# Side-chain swaps in a minibinder against a FeoA-like protein

The target was the ferrous iron transporter FeoA-like domain-containing protein from Corynebacterium.

Target sequence: MNTEAPTCLTQLGLNCTAQICSVDDCAMSRSTCRRLAELGLRAGQSITVVQKIAGGGRIVKASSVRYALDKQLASAIQVRTA

Starting minibinder sequence: SSFADLIIEFVEEEFGVRVSPKKKKILRRRVRRYLRRLAKKLGEENPRLSFFEIDEEFFRDLERIFREVLN

This is the structural model for those sequences.
Amino acid sequence: MNTEAPTCLTQLGLNCTAQICSVDDCAMSRSTCRRLAELGLRAGQSITVVQKIAGGGRIVKASSVRYALDKQLASAIQVRTA
Amino acid sequence: SSFADLIIEFVEEEFGVRVSPKKKKILRRRVRRYLRRLAKKLGEENPRLSFFEIDEEFFRDLERIFREVLN
């Protein structure tokens, strides 16, 4: 058993940084998957939650770039803090 | 509780402004229209955009929309 199971990005606290473990692309459009890959938003990328909305959307920062993610995508990104 | 609401809260915090609930209703409609146009520009097959980069052009466009609604 690993030290902690991965959690989804929606469970990461405000101003907390974690590494992307995987992105669950089962329900994603191909254009969304392509754009994520082109931007380097994949396993190993460090990501920080900058803002949270009650509806589940997130503003995040990765490599000095800020992104707006809807709830569905944020829930599909698995992360690990340590 | 929509992608538009996330963007509005983000811009409020970034620019240190607070938008009344009445003005937020108008603003939400304008932001949704903007996001639909952005989705088309980015080639999204799904009519709803899942994510996008917050860059200088985005800030410029949102600042214009906010100014038009709040003035």

All structures and effects on binding were computed predictions, not measurements.

(1) The first mutant carried E13H in the binder's first helix, where Glu13 only grazed target Gln51. Predicted binding was essentially unchanged, and the starting sequence remained the working design. Histidine made the same marginal contact, which probably explains why it mattered so little.

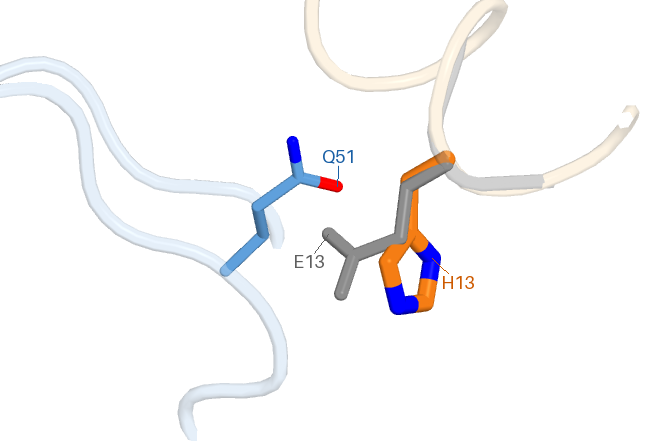
The E13H swap near target Gln51, with the old side chain in gray, the new one in orange and the target residue in blue. Dashes in these pictures mark polar contacts in a single prediction; only those that persist from model to model count as bonds in the text.

(2) E53Y altered the binder's strand, where Glu53 lay against target Val65 and Tyr67. Predicted affinity fell sharply. Tyrosine kept both partners, but binder Leu42 left target Arg35, and binder Glu44 lost hydrogen bonds to target Ser29 and Thr32. The added bulk or lost charge may have shifted the binder.

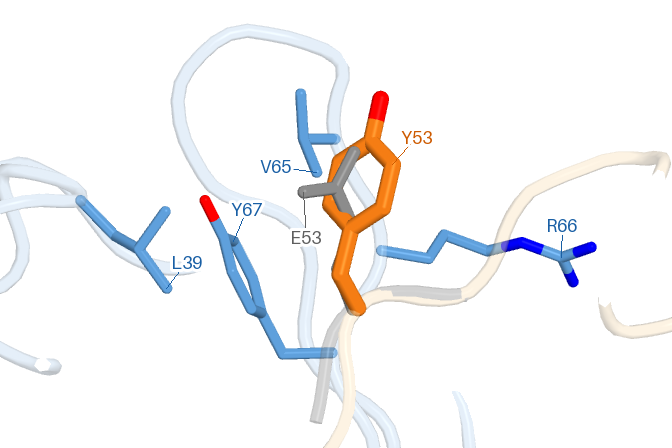
The E53Y swap with target Leu39, Val65, Arg66 and Tyr67.

(3) G43Q gave a side chain to a binder loop glycine that brushed target Ser31. The mutant scored level with the working design and was set aside. Glutamine stayed just as peripheral, and the loss of binder Glu44's hydrogen bond to target Ser29 appeared tolerable.

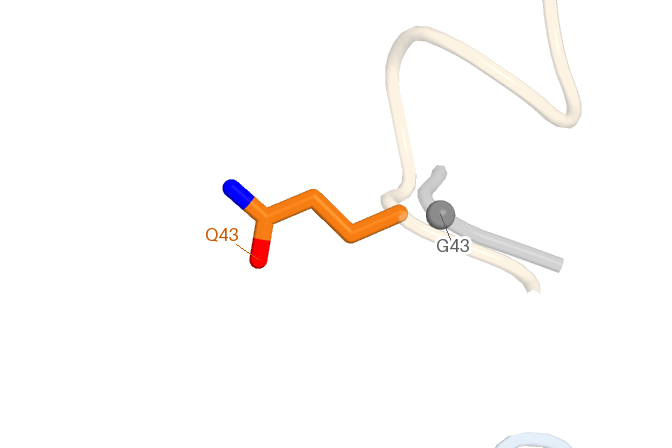
The G43Q swap, with no target residue near enough to draw.

(4) S50D replaced a binder loop serine that touched target Leu73 and shared a backbone hydrogen bond with target Asp70. Predicted binding was weaker. Aspartate kept the backbone bond and hydrogen-bonded to target Thr32, which lost its bond to binder Glu44. The new carboxylate lay close to that of Asp70, making repulsion a likely cause.

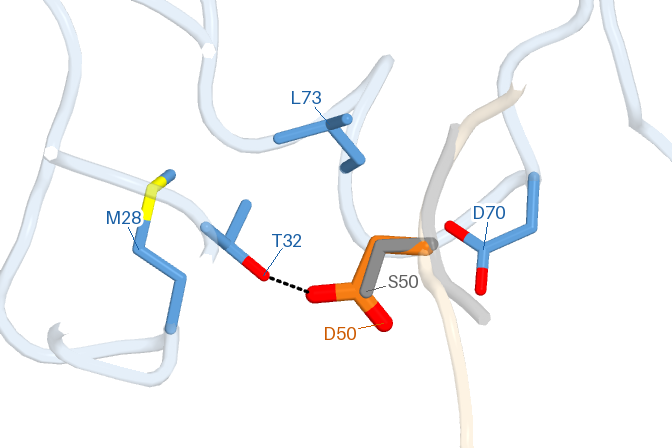
The S50D swap among target Met28, Thr32, Asp70 and Leu73.

(5) In the binder's first helix, E14Q neutralized a glutamate that formed a salt bridge with target Arg66. Predicted affinity held steady, and the swap was not kept. Glutamine scarcely reached Arg66, and binder Phe10 also lost contact with it. The bridge evidently contributed little, perhaps because water competed for both charges.

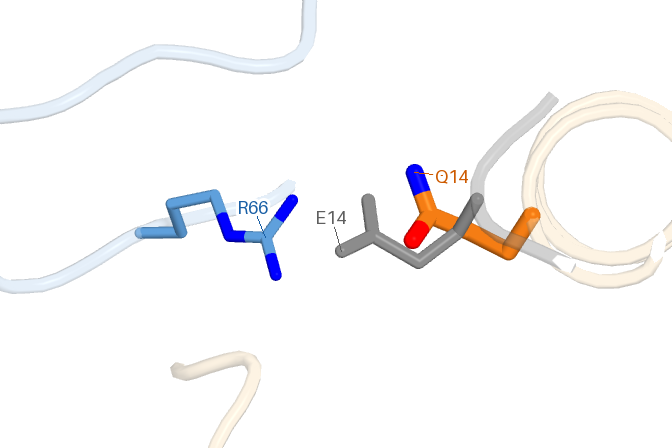
The E14Q swap beside target Arg66.

(6) This mutant combined L6R and F52Y. Leu6, in the binder's first helix, rested on target Ile53, Gly57, Arg58 and Ile59, while the strand's Phe52 touched target Ala68 and paired with its backbone. Predicted binding was greatly reduced. The complex could not be modelled reliably, leaving the new contacts unknown. An arginine would plausibly suit this largely nonpolar patch beside Arg58 poorly, but neither swap was tested alone.

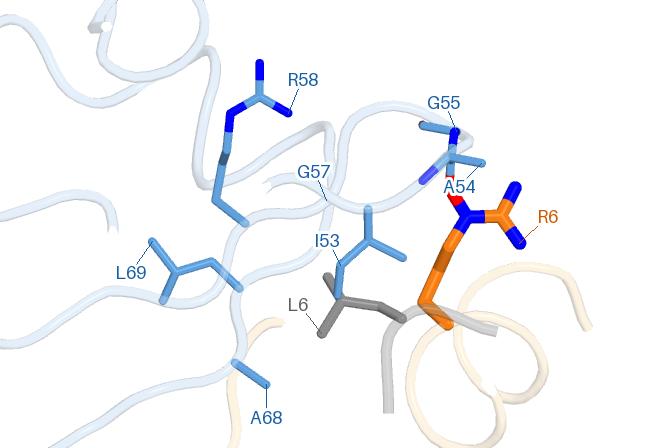
The L6R swap with nearby target residues, including Ile53, Gly57 and Arg58.

(7) E13H returned together with P47H. Binder Glu13 had only skimmed target Gln51, and Pro47, in a binder loop, had no lasting target contact. Predicted affinity rose, and both swaps entered the working design. His13 now packed against Gln51, whereas His47 found no stable partner. Since E13H alone had been neutral, the gain presumably needed P47H, by itself or in combination, though the contacts did not show why.

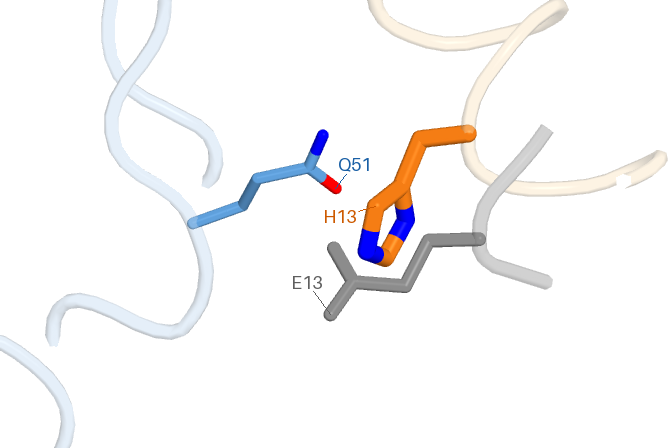
The E13H swap of the double mutant, beside target Gln51.

(8) F10N and E44Q were made together. Phe10, in the binder's first helix, lay on target Ile59; Glu44, in its loop, hydrogen-bonded to target Ser29, Ser31 and Thr32 and formed a salt bridge with Arg35. The mutant scored below the working design. Asn10 retained Ile59 and hydrogen-bonded to target Gln51, but Gln44 kept only faint contacts, and binder Glu9, His13 and Leu42 lost packing. Losing either the aromatic ring or the charged network could have been responsible.

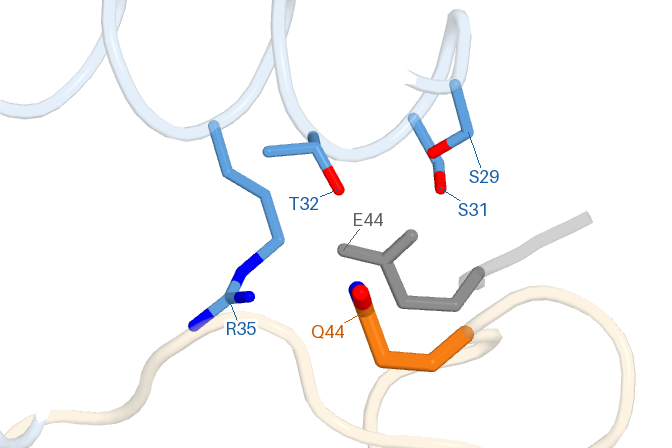
The E44Q swap facing target Ser29, Ser31, Thr32 and Arg35.

(9) F59L shrank a residue in the binder's third helix that lay just within reach of target Arg66. Predicted binding was stronger, and the swap was carried forward. Leucine touched Arg66 no more firmly, so the contacts offered no explanation; a better fit within the binder is one possibility.

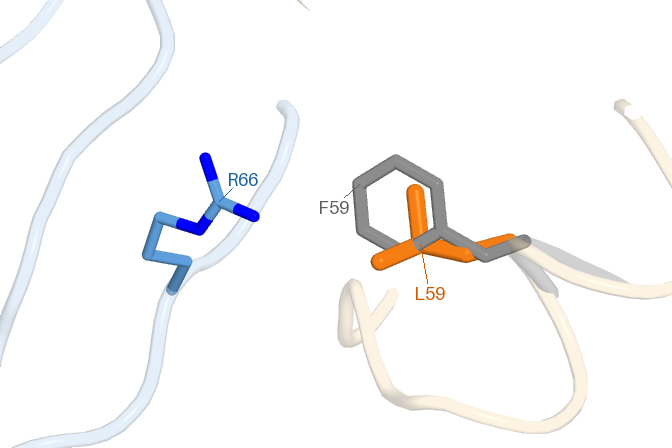
The F59L swap near target Arg66.

(10) H13N was paired with E53V. Binder His13 had packed against and hydrogen-bonded to target Gln51, and binder Glu53 had rested on target Val65 and Tyr67. Predicted affinity fell. Asn13 kept only the hydrogen bond, Val53 met target Leu39 and Tyr67, and binder Glu44 lost packing against target Thr32 and Arg35. Together with E53Y, this hinted that position 53 favored glutamate, although H13N may have contributed.

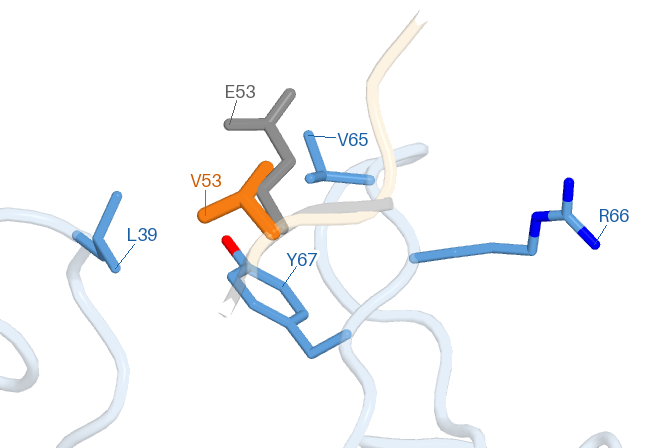
The E53V swap with target Leu39, Val65, Arg66 and Tyr67.

(11) G43N revisited the binder's loop glycine, then in glancing contact with target Ser31 and Arg34. Predicted binding was reduced. Asparagine grazed only Ser31, and binder Glu44 stopped packing against target Thr32. Because glutamine had been tolerated earlier, a loop disturbance specific to asparagine or to this background seemed likelier than a strict need for glycine.

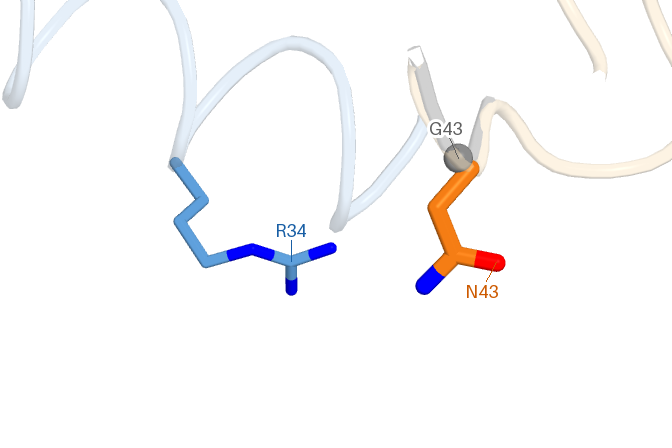
The G43N swap near target Arg34.

(12) L42K put a positive charge in the binder's second helix, where Leu42 leaned on target Arg35. Predicted affinity hardly moved, and leucine was retained. Lysine made no persistent target contact, binder Glu44 lost hydrogen bonds to target Ser29 and Ser31, and binder Phe3 left target Leu69. A new hydrogen bond from binder Arg48 to target Gln72 may have compensated.

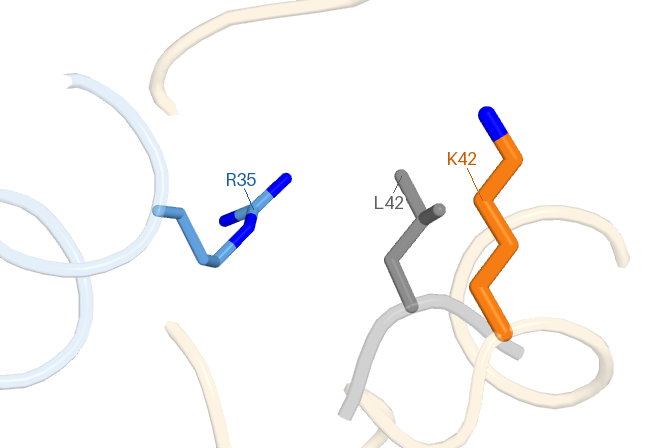
The L42K swap beside target Arg35.

(13) F51M changed a binder strand residue nestled among target Thr32, Arg35, Leu36, Leu39, Tyr67, Leu69 and Leu73, with its backbone hydrogen-bonded to Arg35. The mutant scored about the same as the working design and was not adopted. Methionine gave up Thr32 and Arg35 but kept the others and reached target Leu41. This pocket apparently accepted a flexible hydrophobic chain in place of a ring.

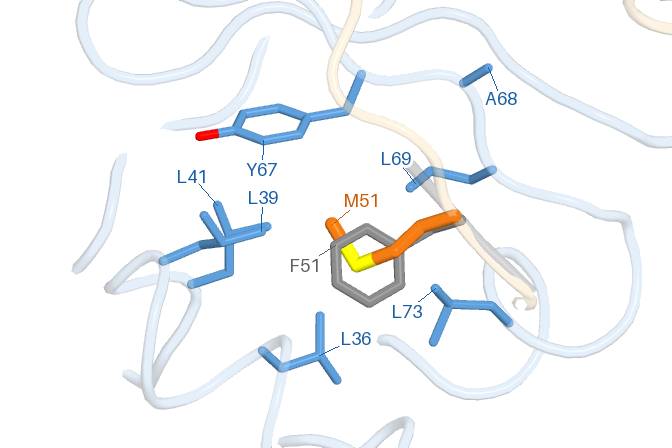
The F51M swap among target residues including Leu36, Leu39, Leu41, Tyr67, Leu69 and Leu73.

(14) F10E and I54Y altered two binder residues that both rested on target Ile59 and Arg66. Ile54, just past the strand, also touched target Tyr67 and Ala68 and paired with the backbone of Arg66. Predicted binding was far weaker. Glu10 barely reached target Gln51 and Ile59, while Tyr54 kept the backbone bond but lost Ile59. Binder Leu6, Glu9 and His13 lost contacts too. Poorer coverage of the nonpolar Ile59 was a plausible cause, to which either swap could have contributed.

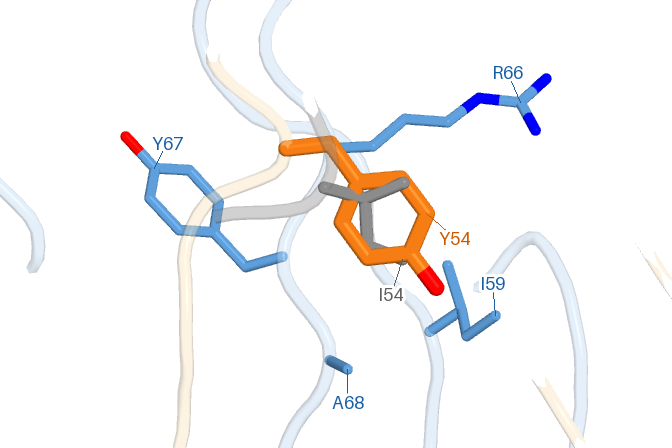
The I54Y swap with target Ile59, Arg66, Tyr67 and Ala68.

(15) F10N was next made alone, replacing the binder ring that lay across target Ile59 and Arg66. Predicted affinity fell. Asparagine touched Ile59 and hydrogen-bonded to target Gln51 but left Arg66, and binder Glu9, His13 and Leu42 lost contacts. A polar bond seemingly could not replace broad nonpolar packing. This swap might therefore account for the decline in mutant 8, leaving the cost of E44Q uncertain.

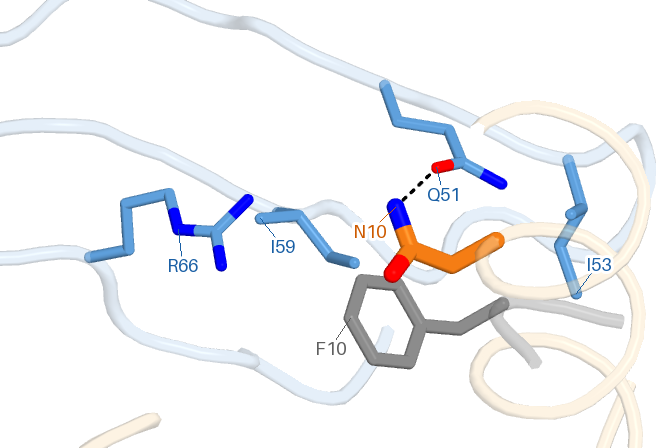
The F10N swap with target Gln51, Ile53, Ile59 and Arg66.

(16) F52V placed a smaller, branched residue in the binder's strand, where Phe52 met target Ala68 through both packing and a backbone hydrogen bond. Predicted binding was improved, and the mutant became the working design. Valine kept only the backbone bond, and binder Phe3 lost contact with target Leu69. The contacts did not explain the gain, but valine's preference for strands may have steadied the pairing.

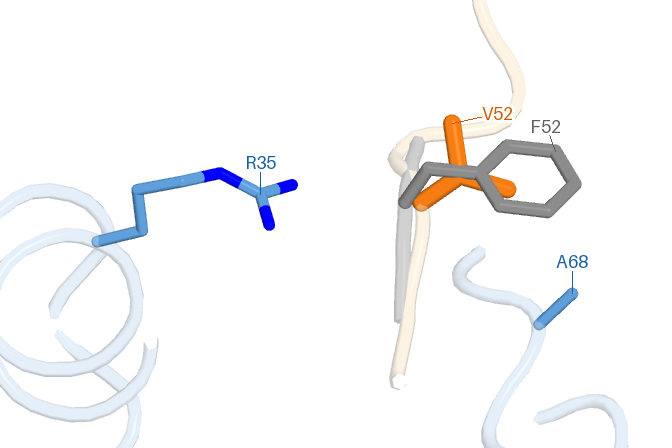
The F52V swap near target Arg35 and Ala68.

The best design overall carried E13H, P47H, F52V and F59L. It scored far above the start, and its interface was modelled with confidence.

Final sequence: SSFADLIIEFVEHEFGVRVSPKKKKILRRRVRRYLRRLAKKLGEENHRLSFVEIDEEFLRDLERIFREVLN

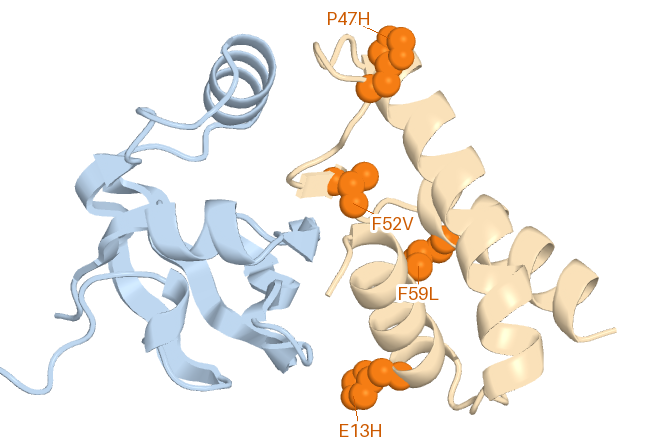
The final complex, with the target in pale blue, the binder in pale orange and side chains that differ from the start as orange spheres.

The predictions favored a binder whose residues 50, 52 and 54 paired with the backbone of target Asp70, Ala68 and Arg66, with valine preferred over phenylalanine at 52. Nonpolar binder side chains surrounded this pairing: phenylalanine or methionine at 51 in the target's leucine-rich pocket, Phe10 and Ile54 over target Ile59, and Leu6 against target Ile53. Binder Glu44 supplied a polar network around target Arg35, although its value, like that of Leu6 and Ile54, was never isolated. Elsewhere in the binder, the predictions favored glutamate at 53, leucine at 59 and histidines together at 13 and 47.

The binder swaps to avoid, by the same predictions, were aspartate at 50 beside target Asp70, asparagine at 10 or 43, and tyrosine at 53, along with the pairs L6R with F52Y, F10E with I54Y, and H13N with E53V.